Sequence changes in a minibinder against a CdiI immunity protein

The target is a CdiI immunity protein domain-containing protein from Planctomycetota.

Target sequence: MDLKDYCSQRWPQLYEFSHYFNEDVNELFGSTEGAIGAFLSNSSPEHVERVLNELEEYLVFSREYLSKHPEANDDYLYDSMAFNYIPSAEGYTAIGWLEHVRERFRDYLARTQGQGQ

Starting binder sequence: SDYSEEDKEELREEARKKFREALERIEKANLSSSLLAVYVEKAKDLIESNKIDDLKDAKRVLKLIKYIIDFLEMMQALKKEENQ

Backbone model:
């Protein structure tokens, strides 16, 4: 089973989220950050939490994979989960970008659940 | 700017037809997704604003429609695997 087949079957809701990141992300959403924002603004906190749970598991897998294949850093997000995104173009490692997405999700959930409104 | 009003309207009619077909496929698939909603709203805004004035504008709308179709096919493939 190739890497994308394994990851997409294991984490299907994250795989759905990854399709926000296509070759037209800047035109559609203004930026990669804009695409994350669009997902958050169009999703319930319950849905964001489900994707976050998958992202956490994917991060554990991804750290192990990239420790053994450090040369794959810029190709990994596309090859494993279909994110059409090159992290080094914005100064990220693949893991660093995934951690950034996780923090955006965590901040969203804290604002929608922790502020008392 | 080199397109006649007749040519522009032909492009608009083609975009409307393809968009209507995509909406019918979404309804028939009985699937929902926040990303589908985003694609549908963006395509609808371009079509209803009547801002398709050349082939570049038409390609932009048709590409959104392609994203809708490709995403539906991916969701249907995942649903089929889940039901095995």
């Amino acid at each position: 089973m190739d890497l994308k087949d394994y990851c997409s079957q294991r984490w299907p809701q994250l795989y759905e989220f990854s399709h926000y990141f296509n070759e037209d992300v800047n035109e559609l959403f203004g930026s990669t950050e804009g695409a994350i924002g669009a997902f958050l603004s169009n999703s319930s906190p319950e849905h964001v939490e489900r994707v976050l749970n998958e992202l956490e598991e994917y991060l554990v897998f991804s750290r192990e994979y990239l420790s053994k294949h450090p040369e794959a850093n810029d190709d990994y997000l596309y090859d494993s989960m279909a994110f059409n995104y090159i992290p080094s173009a914005e100064g990220y490692t693949a893991i660093g970008w995934l951690e950034h997405v996780r923090e955006r999700f965590r901040d969203y959930l804290a604002r929608t659940q922790g502020q008392g409104q | 700017s080199d397109y006649s009003e007749e040519d522009k309207e032909e492009l608009r009619e083609e975009a409307r037809k393809k968009f209507r077909e995509a909406l019918e496929r979404i309804e028939k698939a009985n699937l929902s997704s926040s990303l589908l909603a985003v694609y549908v709203e963006k395509a609808k805004d371009l079509i209803e604003s009547n801002k398709i004035d050349d082939l570049k504008d038409a390609k932009r709308v048709l590409k959104l429609i392609k994203y809708i179709i490709d995403f539906l096919e991916m969701m249907q493939a995942l649903k089929k695997e889940e039901n095995q």

All structures and outcomes described here are model predictions, not experimental measurements.

Round 1 applies L35->M and E81->T to the starting binder, which is the first template (the best design so far). L35, in helix 2, rests against target H19 and Y20, while E81, in helix 3, only grazes target Q9. Predicted affinity is lower. The variant cannot be placed reliably on the target, so the cause is unclear.

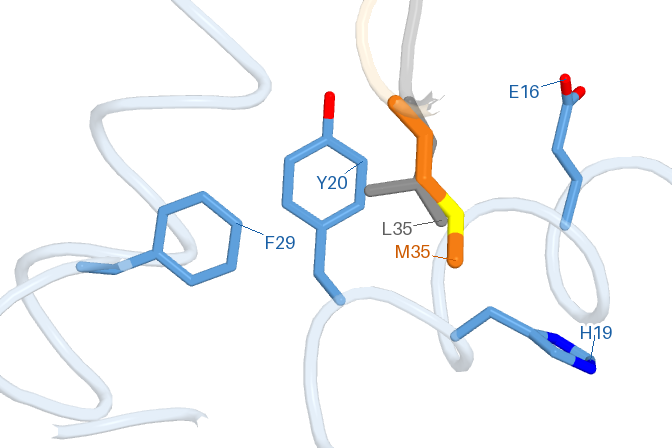
L35->M near target E16, H19, Y20 and F29, with the old side chain in gray, the new one in orange and target residues in blue. In every panel, a dashed line is a polar contact in that particular model; some don't hold up in repeat predictions, and the text doesn't count them.

Round 2 combines S33->P and Y67->W. The loop residue S33 hydrogen-bonds to target E16, and Y67, in helix 3, lies against target N22 and hydrogen-bonds to D24. The modelled interface deteriorates sharply. No dependable binding position emerges, possibly because both changes remove a hydroxyl that serves an acidic partner.

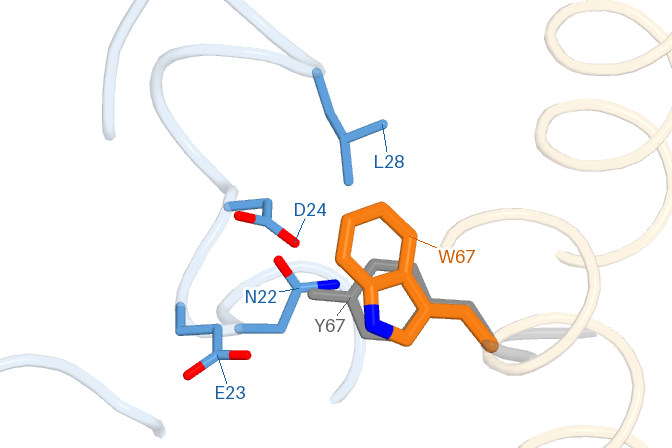
Y67->W, laid onto the template's pose, with target N22, E23, D24 and L28.

Round 3 tests Y39->F and R60->H. Y39, in helix 2, hydrogen-bonds to target N22 and the H19 backbone, and R60, in helix 3, forms a salt bridge with target E27. The pair is computed to be unfavorable. The binder's placement is uncertain, but a shorter, mostly neutral histidine is probably a poor substitute for arginine beside an acid.

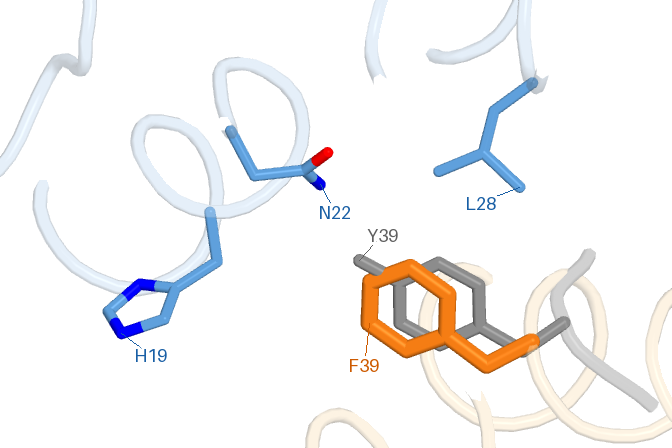
Y39->F with target H19, N22 and L28.

Round 4 pairs R60->H with Y67->D, replacing the binder's partners for target E27 and for N22 and D24. This variant is predicted to bind much more weakly. It too lacks a reliable pose. Since R60->H is shared with round 3, the steeper decline may reflect repulsion between the new aspartate and target E23 and D24.

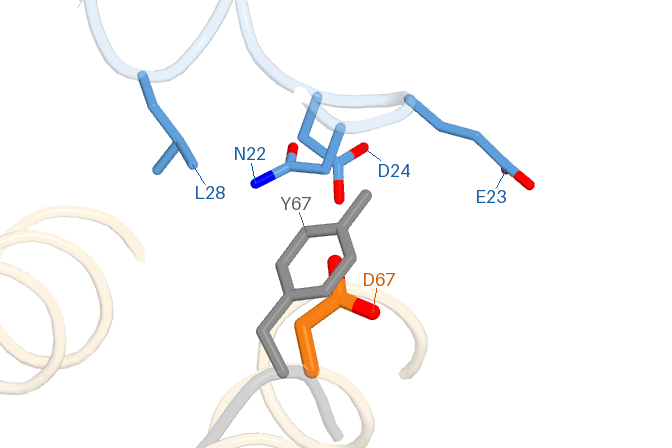
Y67->D with target N22, E23, D24 and L28.

Round 5 introduces D57->L and L64->H in helix 3. D57 has no stable contact with the target, and L64 only brushes target L28. The modelled interface improves greatly, and this design becomes the template. The binder shifts, with L57 against target D24, E27 and L28, and H64 against target N22 and hydrogen-bonded to D24. Some contacts of binder S34 and K63 are lost. Removing a negative charge near target acids and adding a hydrogen-bond donor may both help, but their effects cannot be separated.

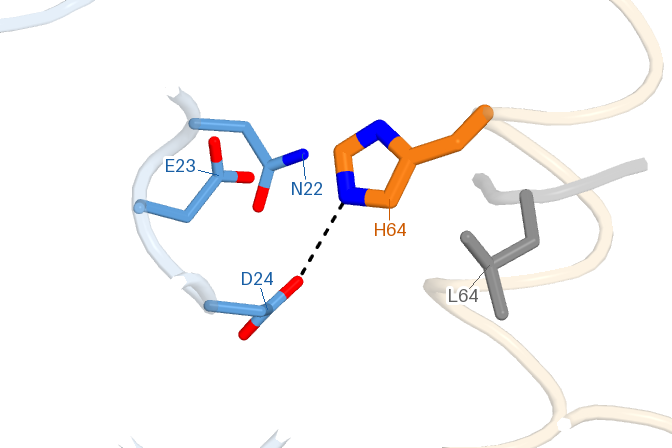
L64->H, with the old binder laid onto the new pose, near target N22, E23 and D24.

Round 6 makes the changes L35->F and L57->I. In the new template, L35 contacts target E16, H19 and Y20, and L57 contacts target D24, E27 and L28. Predicted affinity is essentially unchanged, and the template stays. F35 keeps H19 and Y20, I57 keeps D24 and E27, and binder R60 trades target E27 for E23. Both positions seem to allow some variation in hydrophobic shape.

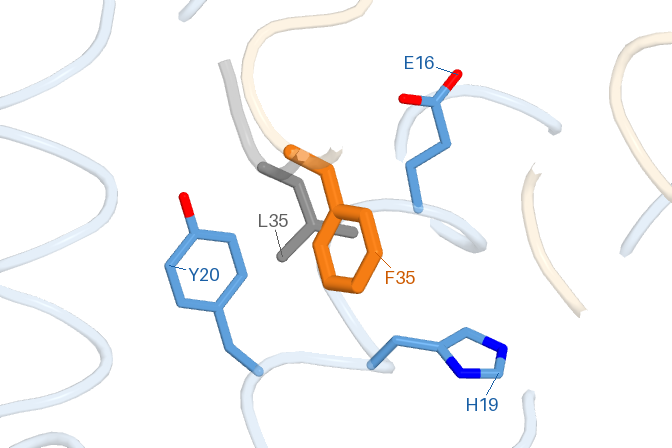
L35->F with target E16, H19 and Y20.

Round 7 tests L35->P and R60->Q. L35 sits against target E16, H19 and Y20, and R60 now forms salt bridges with target D24 and E27. The changes are computed to be strongly unfavorable. The model finds no trustworthy arrangement for the complex. Glutamine cannot form salt bridges and proline may distort helix 2, so either could be responsible.

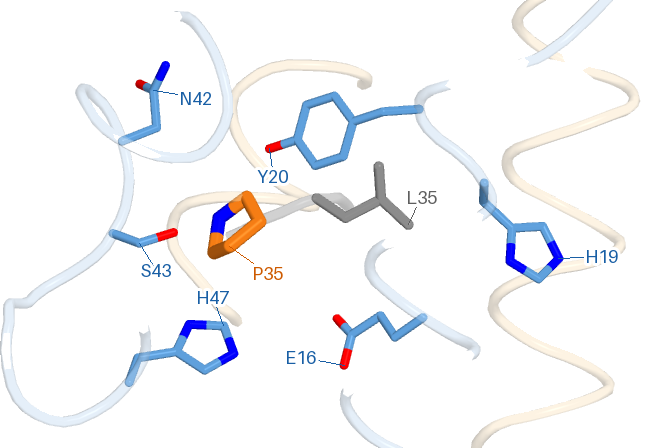
L35->P, laid onto the template's pose, with target residues including E16, H19 and Y20.

Round 8 introduces V38->N and L78->N. V38, in helix 2, touches target F29 and N42, whereas L78, in helix 3, has no lasting target contact. The modelled interface deteriorates. N38 hydrogen-bonds to target Y20 and N42 but gives up F29, and N78 stays out of contact. The new bonds may not repay the cost of burying a polar group in an aromatic patch.

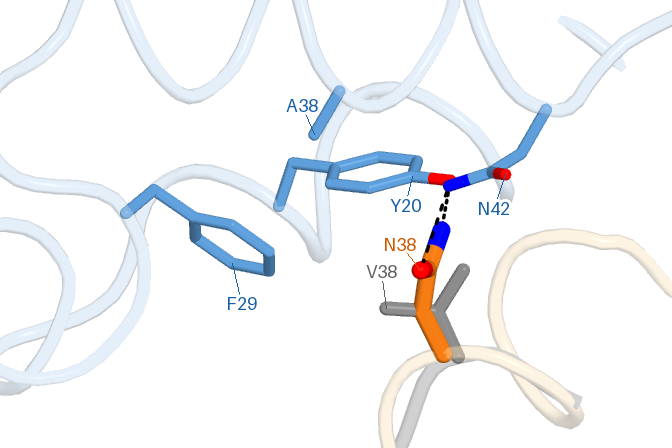
V38->N with target Y20, F29, A38 and N42.

Round 9 combines S34->P and L35->A in helix 2. S34 hydrogen-bonds to target S43, and L35 meets target E16, H19 and Y20. Predicted binding is about the same, so neither change is kept. P34 leans on target H47, while A35 still touches E16 and Y20 and hydrogen-bonds to E16 through its backbone. A large side chain at position 35 appears dispensable.

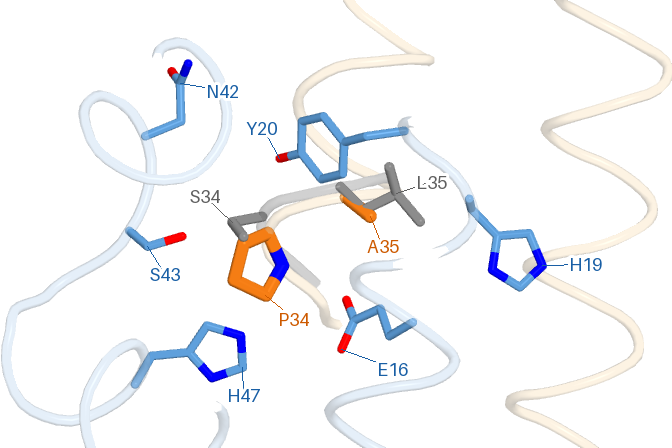
S34->P and L35->A with target E16, H19, Y20, N42, S43 and H47.

Round 10 applies V61->F and F71->I in helix 3. V61 contacts target L28, and F71 lies against target P12 and Y15. Predicted affinity is much lower. F61 touches target D24 and L28, and I71 moves to target Y15, E16 and H19. Binder V38 and Y39 also lose contacts, which suggests that the altered bulk on helix 3 disturbs the seating of helix 2.

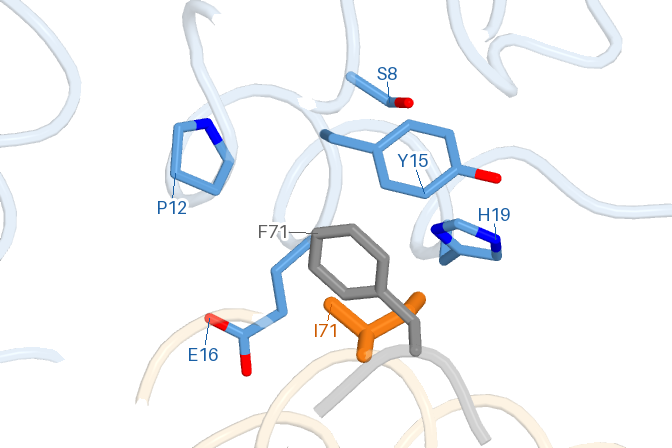
F71->I with target S8, P12, Y15, E16 and H19.

Round 11 tests S34->N and R60->L, replacing the residues that hydrogen-bond to target S43 and pair with target D24 and E27. The variant is predicted to bind more weakly. N34 keeps the S43 bond and adds target H47 and the N42 backbone, while L60 touches both acids without offsetting their charge. Binder K63 gains salt bridges, but L57 loses contacts. The missing arginine is a plausible cause, although it is not isolated.

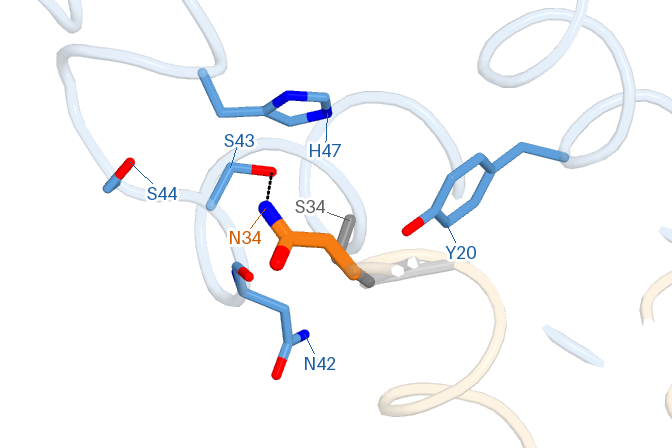
S34->N with target Y20, N42, S43, S44 and H47.

Round 12 introduces L57->T and V61->K. Both original residues contact target L28, and L57 also touches D24 and E27. The modelled interface deteriorates severely. The pose is too uncertain to assign new contacts, but polar and charged side chains probably make poor cover for the target's leucine.

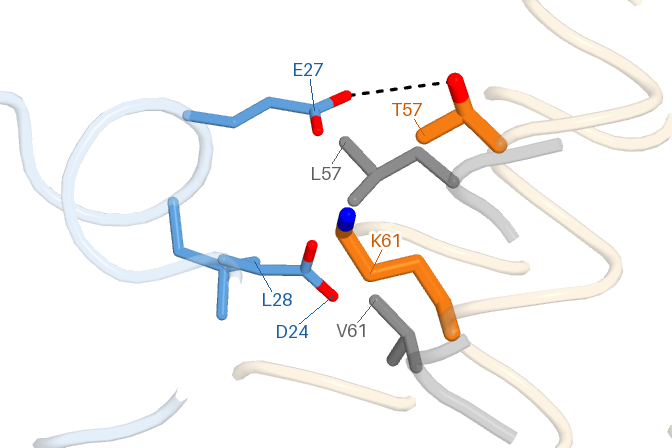
L57->T and V61->K with target D24, E27 and L28.

Round 13 combines H64->F and I68->L in helix 3. H64 touches target N22 and hydrogen-bonds to D24, and I68 contacts target H19. This combination is computed to be unfavorable. Both new side chains lie against H19, and binder Y67 gains hydrogen bonds to target Y15 and H19. Phenylalanine cannot replace the histidine's bond to D24, which may explain the decline.

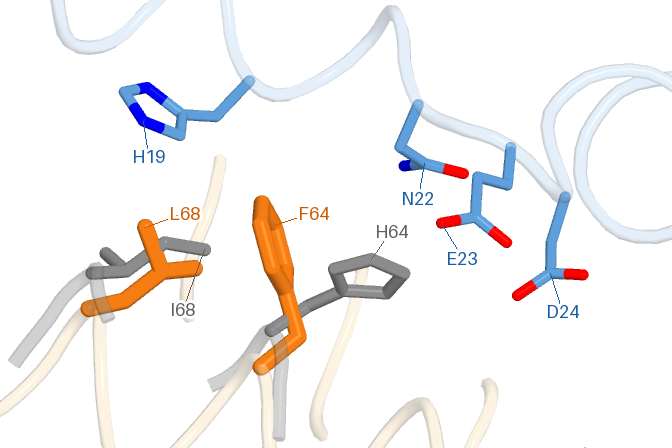
H64->F and I68->L with target H19, N22, E23 and D24.

Round 14 tests L57->W and F71->W. L57 spans target D24, E27 and L28, and F71 covers target P12 and Y15. Predicted affinity is far lower. W71 keeps its partners and adds target E16, but W57 and binder V61 both lose L28, and R60 moves from target E27 to E23. The bulky rings may keep helix 3 from settling against L28.

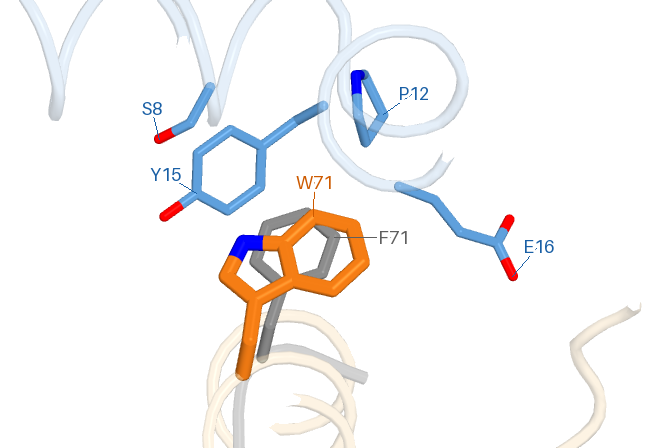
F71->W with target S8, P12, Y15 and E16.

Round 15 applies S34->A and L57->A, at the positions that hydrogen-bond to target S43 and contact target D24, E27 and L28. The design is predicted to bind much more weakly. A34 only skims target Y20, N42 and S43, and A57 scarcely reaches E27. Alanine is probably too small to maintain the contacts at one or both sites.

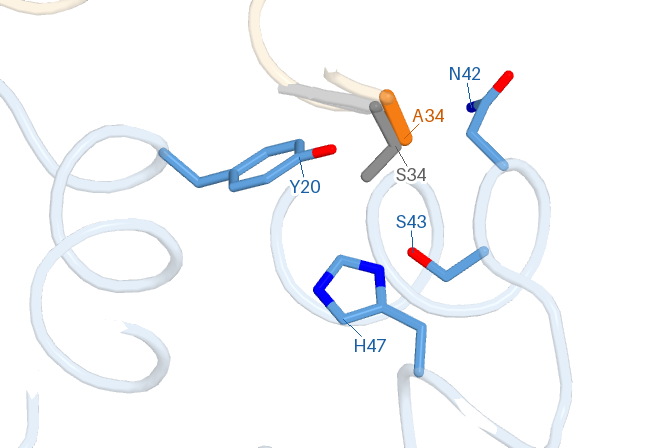
S34->A with target Y20, N42, S43 and H47.

Round 16 pairs S34->Q with L35->A. S34 again starts from its bond to target S43, and L35 from its contacts with target E16, H19 and Y20. Predicted affinity is higher, and both changes enter the template. Q34 hydrogen-bonds to target Y20, S43 and the N42 backbone and also touches F39 and H47, while A35 makes only light contact. Round 9 has the same alanine without a gain, which points to the glutamine, probably because its length brings its amide within reach of these polar groups.

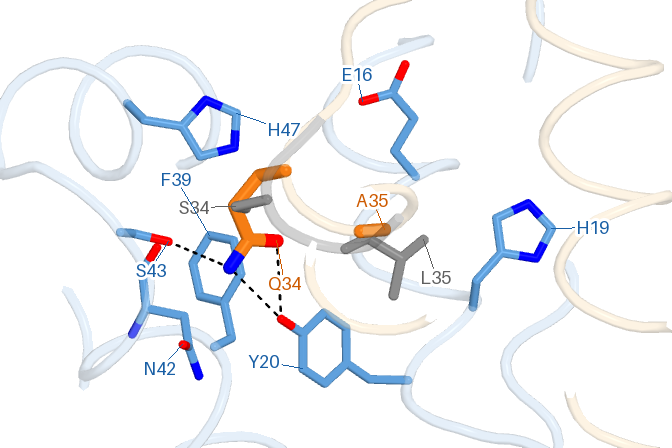
S34->Q and L35->A with target E16, H19, Y20, F39, N42, S43 and H47.

Round 17 introduces Y39->L and Y67->R. Y39 hydrogen-bonds to target N22 and the H19 backbone and contacts L28 and F29, while Y67 has no persistent contact in this template. The modelled interface improves, and the variant becomes the template. R67 forms a salt bridge with target E23, and L39 only grazes the tyrosine's former partners. Binder A35 and V38 settle against target Y20, and H64 gains a hydrogen bond to target N22. The added charge, a closer fit or both may account for the gain.

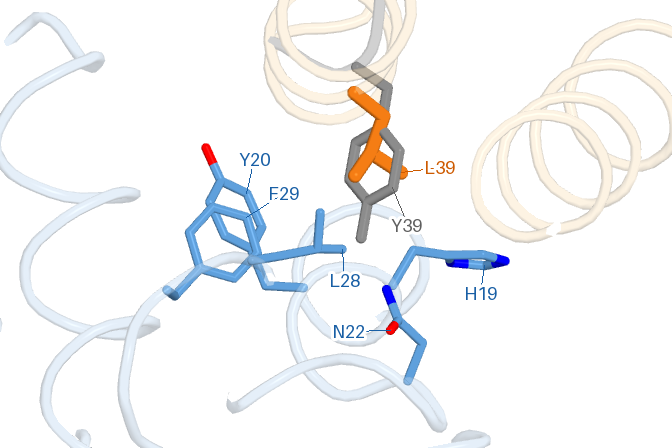
Y39->L with target H19, Y20, N22, L28 and F29.

Round 18 tests V61->D and F71->M. V61 contacts target L28, and F71 rests on target S8, P12 and Y15. The pair is computed to be highly unfavorable. No reliable pose is obtained. Aspartate would put a negative charge against L28 and near the target's acids, and methionine lacks the flat ring that may suit P12 and Y15.

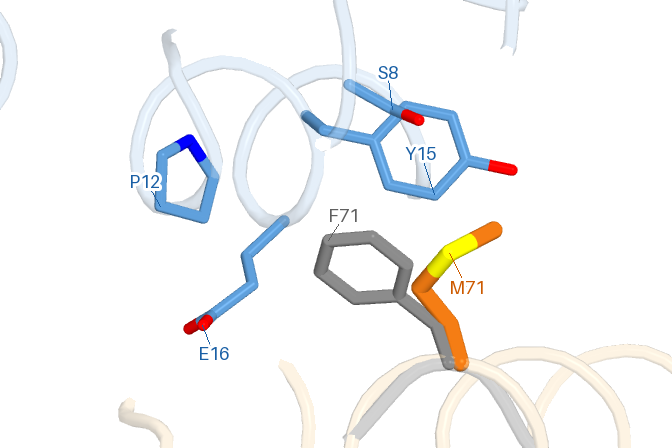
F71->M, laid onto the template's pose, with target S8, P12, Y15 and E16.

The best design is that of round 17, which carries S34->Q, L35->A, Y39->L, D57->L, L64->H and Y67->R. Its interface is modelled with confidence, and it is predicted to bind far more tightly than the starting binder.

Final binder sequence: SDYSEEDKEELREEARKKFREALERIEKANLSSQALAVLVEKAKDLIESNKIDDLKLAKRVLKHIKRIIDFLEMMQALKKEENQ

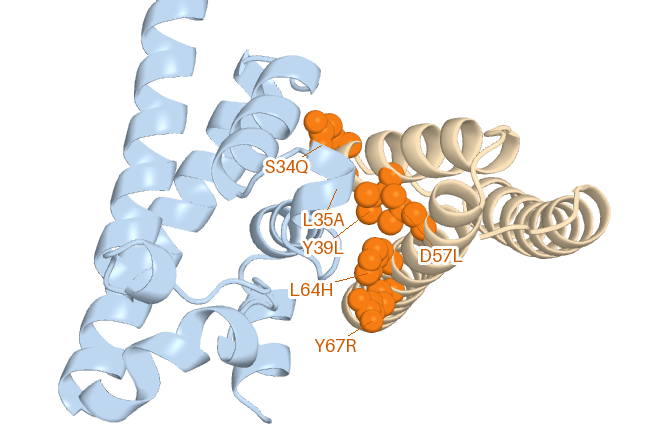
The final complex, with the target in pale blue, the binder in pale orange and side chains that differ from the start as orange spheres.

Because changes are made in pairs, preferences at single positions are largely inferred. Facing target N22, E23, D24 and E27, the predictions favor positive charges and hydrogen-bond donors: arginine at binder positions 60 and 67 and histidine at 64. Target L28 is best covered by moderate aliphatic side chains, with leucine or isoleucine at binder position 57 and valine at 61. Binder F71 supplies an aromatic ring for target P12 and Y15.

On binder helix 2, the predictions favor glutamine at 34, reaching target Y20, N42 and S43, and a small nonpolar residue at 38 against target Y20 and F29. Alanine suffices at 35 and leucine at 39. They disfavor acids near the target's acidic stretch, loss of R60 or F71, polar or bulky residues at 57 and 61, alanine at 57 and proline at 35.